Substitutions in a nanobody designed against a bacterial activator domain

The target is a bacterial transcriptional activator domain-containing protein from Anaerolineae.

Target sequence: MAEDRYTDWVIEMRREIASDFCDLLTLLADVYAALGQYPQAIDAGETALRKDPLLESVYRRLMRYHYCQGEKGQALRVYRDCLKLFEELFGESPTLATRELHQAIAGDQPVDCLAKE

Starting nanobody, numbered sequentially along the chain: QVQLVESGGGLVQPRGSLRLSCAASGFTLDSSFMSWYRQAPGKEREMVSTILWGRGITNYSDSVKGRFTISRDNAKNTVYLHMNSLKPEDTAVYYCNAFWLGLDPWGQGTQVTVSS

All structures and outcomes here are computational predictions, not assay measurements.

Round 1. What do F33L in CDR1 and G102S in CDR3 do to the starting template?

Prediction: The modelled interface improves. The binder's Leu33 keeps phenylalanine's contacts with target Leu85 and Glu88 and trades Lys84 for Leu89. Where glycine only grazed target Arg77 and Asp81, the new serine hydrogen-bonds to both. Either gain might offset the lost hydrogen bond from binder Asn97 to target Lys84. This design becomes the template.

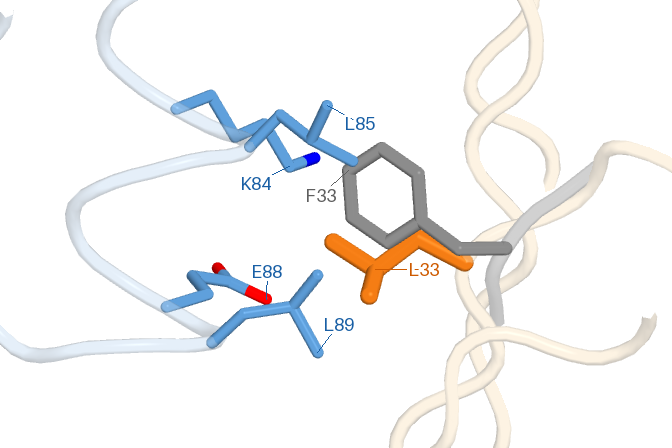
F33L beside target Lys84, Leu85, Glu88 and Leu89, with the old side chain gray, the new one orange and target residues blue. Each close-up shows one of several predicted models, with close polar atoms joined by dashes; only those that persist from model to model count as bonds in the text.

Round 2. How does the template respond to T50P in CDR2 with F99N in CDR3?

Prediction: The pair is computed to be strongly unfavorable, and no reliable binding pose emerges. Binder Thr50 lay against target Leu89, and Phe99 against target Asp81 and Lys84. Proline may distort the strand, while asparagine gives up a broad aromatic surface.

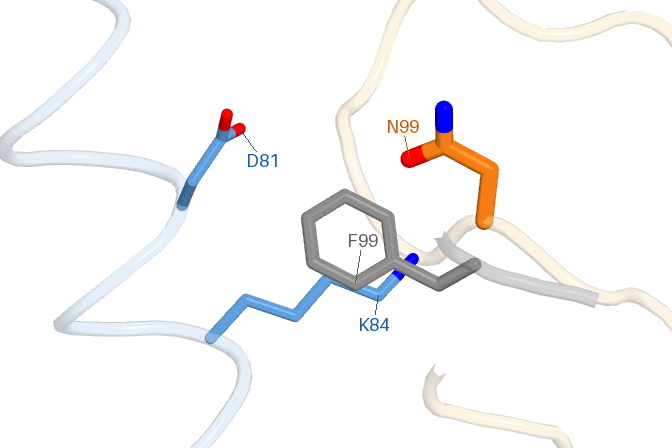
F99N, overlaid on the template's pose, near target Asp81 and Lys84.

Round 3. What follows from S31I in CDR1 and N97P in CDR3?

Prediction: The modelled interaction gets weaker. Binder Ser31 hydrogen-bonded to the backbone of target Arg50, which isoleucine only brushes, and proline loses asparagine's faint contact with target Lys84. The nanobody shifts, gaining a salt bridge from its Asp30 to target Lys51 but losing its Ser35 hydrogen bond to target Glu88.

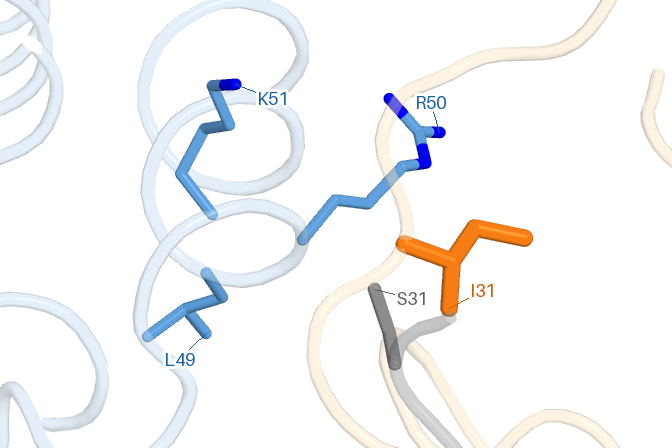
S31I near target Leu49, Arg50 and Lys51.

Round 4. What happens with S31A, L33F and, in CDR3, L103G?

Prediction: The set is predicted to diminish binding. Binder Ala31 has no hydroxyl and leaves target Arg50 for Lys51. Phe33 touches the same target residues as leucine, and binder position 103 has no steady contact either way. Binder Ser102 loses its hydrogen bonds to target Arg77 and Asp81, perhaps because the neighboring glycine loosens the loop.

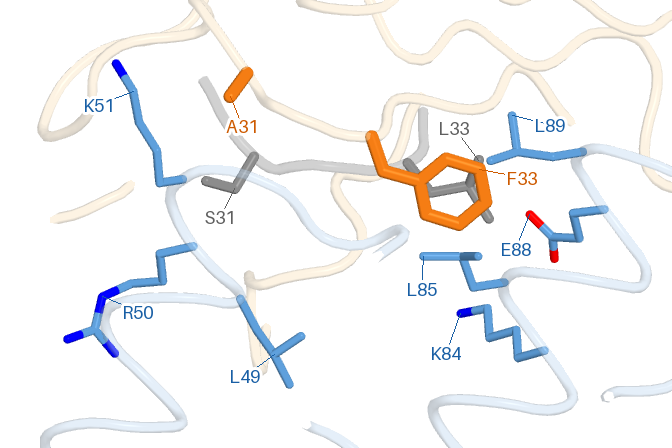
L33F and S31A with target Arg50, Lys51, Leu85, Glu88 and Leu89.

Round 5. How do L33P and S102G compare with the template?

Prediction: The modelled interface is about as good as before. Binder Pro33 keeps target Leu85 and exchanges Glu88 and Leu89 for Pro53, while Gly102 gives up serine's hydrogen bonds. New contacts from binder Met47 and Thr50 to target Glu88 may compensate. The template stays.

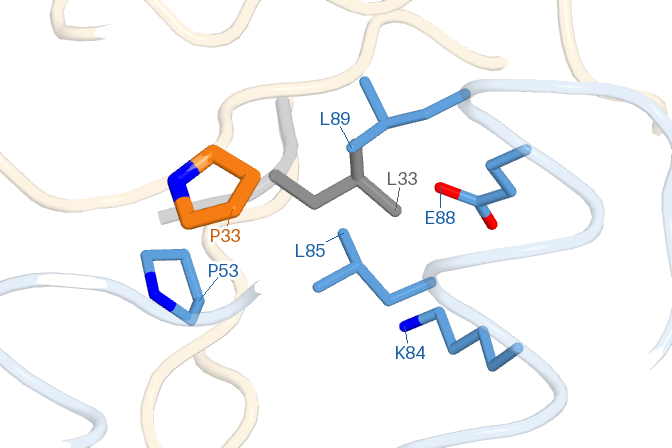
L33P among target Pro53, Leu85, Glu88 and Leu89.

Round 6. What comes of S31P and S35N in CDR1 with L101F in CDR3?

Prediction: The modelled interface deteriorates. Binder Phe101 adds target Glu46 to leucine's contact with Leu49. However, binder Pro31, Asn35 and Ser102 lack the template's hydrogen bonds to target Arg50, Glu88 and Asp81, respectively. The extra packing seems not to repay those polar losses.

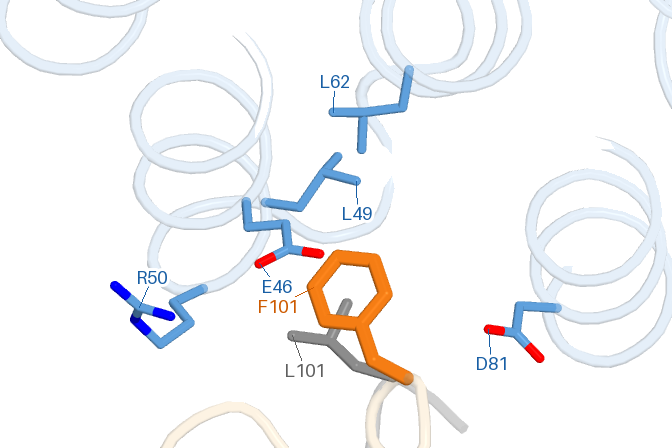
L101F near target Glu46, Leu49 and Leu62.

Round 7. How do I57V and N59M in CDR2 fare with D104W in CDR3?

Prediction: The modelled interaction gets much weaker, leaving the pose uncertain. Binder Ile57 touched target Phe90, Asn59 hydrogen-bonded to the backbone of target Glu88, and Asp104 formed a salt bridge with target Lys84. Methionine and tryptophan cannot reproduce those polar links, though no single cause can be assigned.

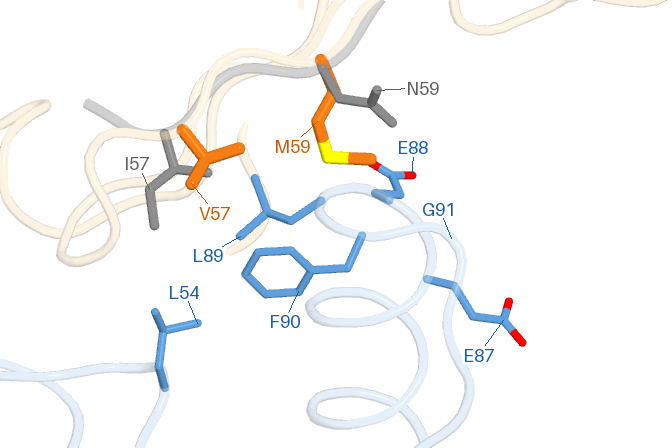
N59M and I57V, overlaid on the template's pose, near target Glu88, Leu89 and Phe90.

Round 8. What is the effect of S31E with F99R?

Prediction: These substitutions are predicted to diminish binding sharply, and the model cannot place the nanobody reliably. Target Arg50 and Asp81 might look like partners for the new charges. Yet the template meets Arg50 through a small hydroxyl and Asp81 through a flat ring, roles that long, charged side chains may fill poorly.

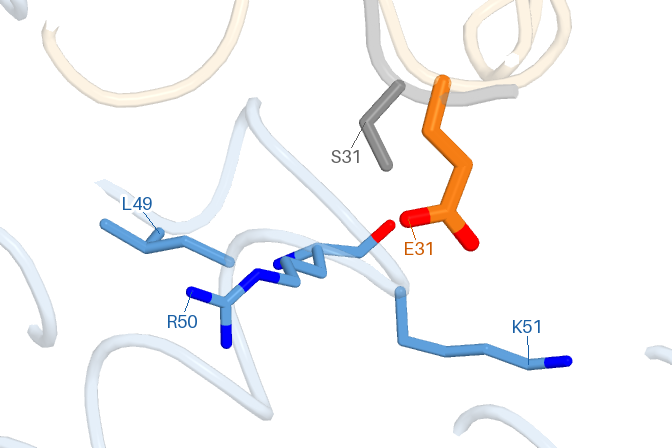
S31E, overlaid on the template's pose, near target Arg50 and Lys51.

Round 9. What results from R55N in CDR2 with D104S?

Prediction: The modelled interaction is essentially unchanged. The salt bridges from binder Arg55 to target Asp52 and from binder Asp104 to target Lys84 both disappear, with asparagine merely skimming target Leu54. These ion pairs apparently add little, perhaps because water competes for them. The template is kept.

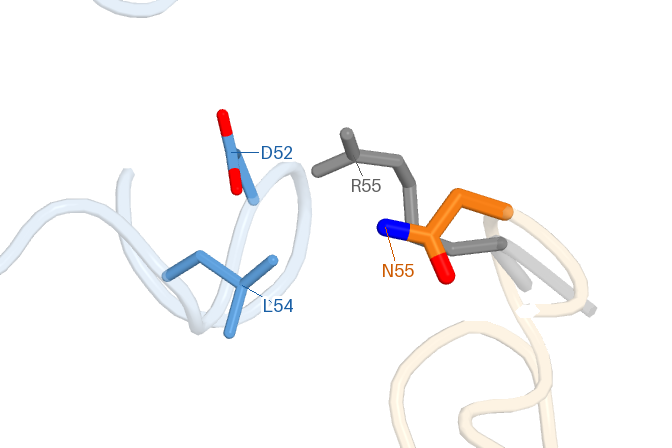
R55N near target Asp52 and Leu54.

Round 10. What about S32Y in CDR1 with W53F and R55S in CDR2?

Prediction: The trio is computed to be favorable. Binder positions 32 and 53 have no steady target contact before or after, Ser55 drops the salt bridge to target Asp52, and binder Ser31 loses its hydrogen bond to target Arg50. The contacts do not explain the gain. All three substitutions enter the template.

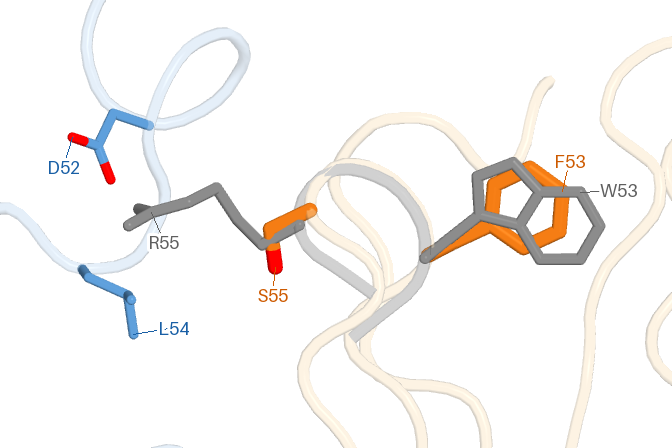
R55S and W53F near target Asp52 and Leu54.

Round 11. How does this template take S31W, L33Y and F99E?

Prediction: The modelled interface deteriorates severely, with no dependable pose. Larger rings at binder positions 31 and 33 may crowd target Arg50 and the Leu85–Leu89 patch. Glutamate in place of binder Phe99 could also be repelled by target Asp81.

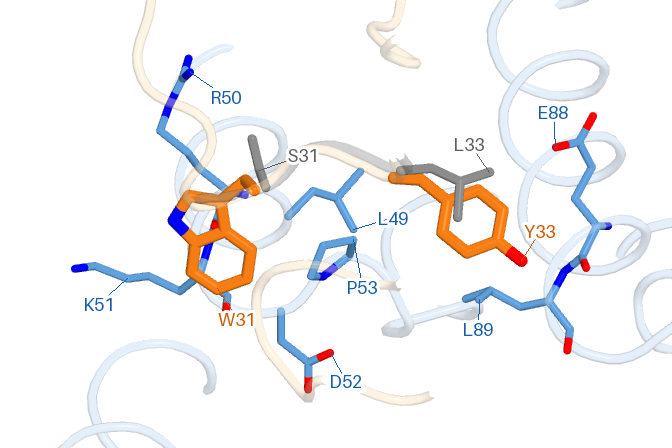
L33Y and S31W, overlaid on the template's pose, near target Arg50, Glu88 and Leu89.

Round 12. What does L33Y do alongside N97W?

Prediction: A large drop in binding is predicted, and the docking is uncertain. Binder Leu33 nestled against target Leu85, Glu88 and Leu89, while Asn97 hardly reached target Lys84. Tyrosine brings a hydroxyl to a largely nonpolar patch, and tryptophan may lack room.

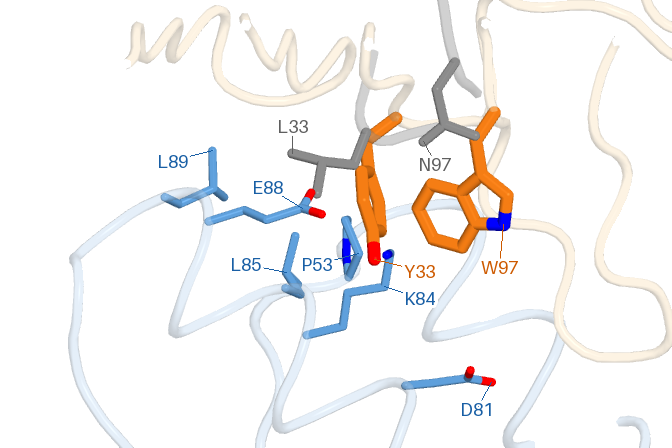
L33Y and N97W with target Lys84, Leu85, Glu88 and Leu89.

Round 13. What do F99Y and S102N do together?

Prediction: This combination is computed to be unfavorable. Binder Tyr99 retains the ring's contacts with target Asp81 and Lys84 and adds a hydrogen bond to Asp81. Binder Asn102 still touches target Arg77 but loses serine's side-chain and backbone bonds to Asp81, which may matter more.

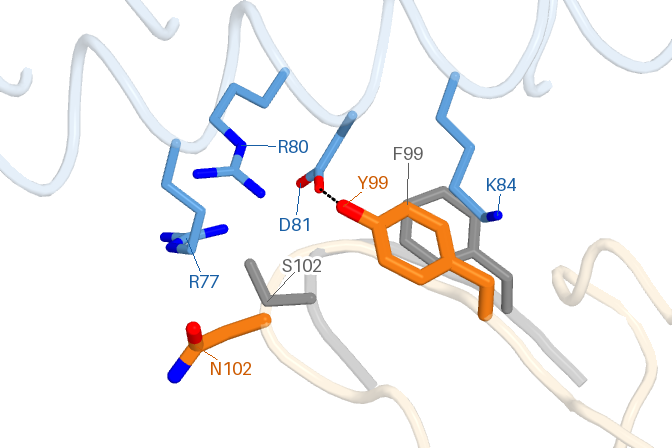
F99Y and S102N with target Arg77, Asp81 and Lys84.

Round 14. And F99Y with I57L and N59D?

Prediction: The modelled interaction becomes far weaker, and no pose can be trusted. Binder Asn59 bonded to the backbone of target Glu88; aspartate has no side-chain donor and brings negative charge near that acidic residue. Reshaping binder position 57 against target Phe90, or the tyrosine, could also contribute.

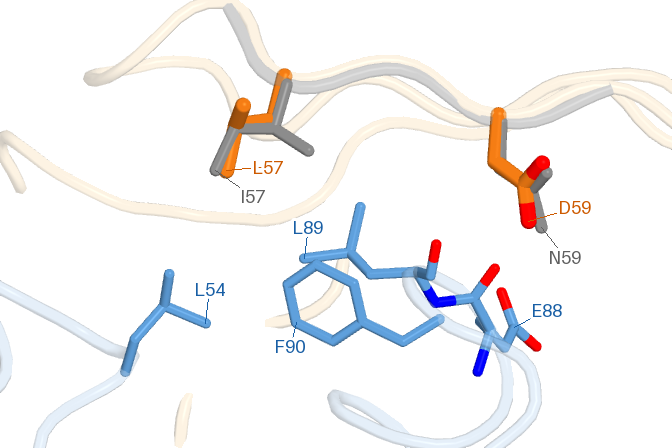
N59D and I57L, overlaid on the template's pose, near target Glu88, Leu89 and Phe90.

Round 15. What follows from W100F and S102Q in CDR3?

Prediction: The pair is predicted to boost binding. Binder Phe100 rests against target Leu49 and Arg50 as tryptophan did, and Gln102 preserves serine's contact with target Arg77 and hydrogen bonds to Asp81. Binder Ser31 regains its bond to the target Arg50 backbone, hinting at a better fit. Both substitutions join the template.

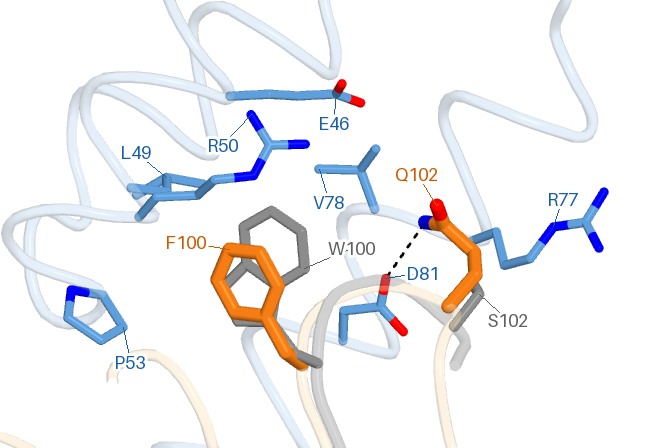
W100F and S102Q with target Leu49, Arg50, Arg77 and Asp81.

Round 16. What is the result of L33V, F99H and L101F?

Prediction: The set is computed to be highly unfavorable. Binder Phe101 reaches beyond target Glu46 to Leu49, Leu62 and Val78, and the more polar His99 keeps phenylalanine's partners. However, the shorter binder Val33 no longer touches target Glu88, and binder Ser35 loses its hydrogen bond to it, which may account for part of the drop.

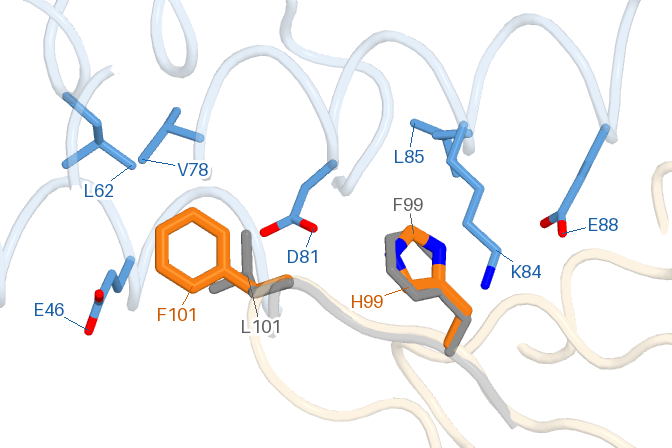
L101F and F99H with target Glu46, Leu62, Val78, Asp81 and Lys84.

The best design comes from round 15. It carries S32Y, F33L, W53F, R55S, W100F and G102Q, and its confidently modelled interface is far better than the starting one.

Final sequence: QVQLVESGGGLVQPRGSLRLSCAASGFTLDSYLMSWYRQAPGKEREMVSTILFGSGITNYSDSVKGRFTISRDNAKNTVYLHMNSLKPEDTAVYYCNAFFLQLDPWGQGTQVTVSS

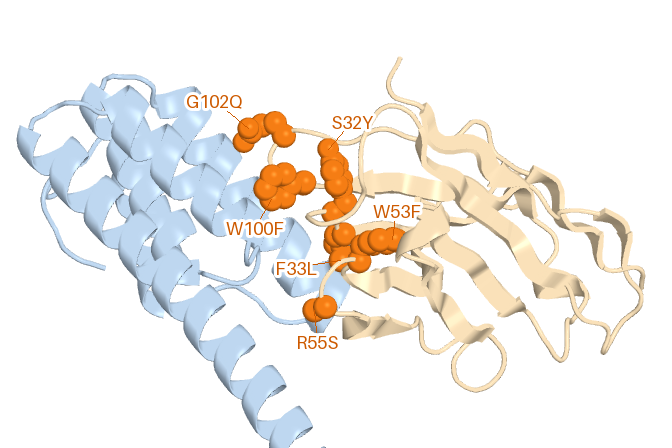
The final complex, with the target pale blue, the binder pale orange and side chains that differ from the start as orange spheres.

Substitutions always came in groups, so lessons about single positions are inferences. The predictions favor nonpolar cover for target Pro53, Leu54, Leu85 and Leu89, supplied by binder Leu33, Leu52 and Ile57. They also favor neutral hydrogen-bond donors: binder Ser35, Tyr37 and Asn59 for target Glu88, Ser31 for the target Arg50 backbone, and glutamine or serine at binder position 102 for target Asp81. Binder Phe100 suits target Leu49 and Arg50, and Phe99 suits target Asp81 and Lys84; every design that replaced Phe99 fared worse.

The salt bridges from binder positions 55 and 104 appear dispensable. The predictions argue against charges at binder positions 31, 59 and 99, tyrosine at 33, and extra bulk at 101 when it comes with lost hydrogen bonds to target Glu88.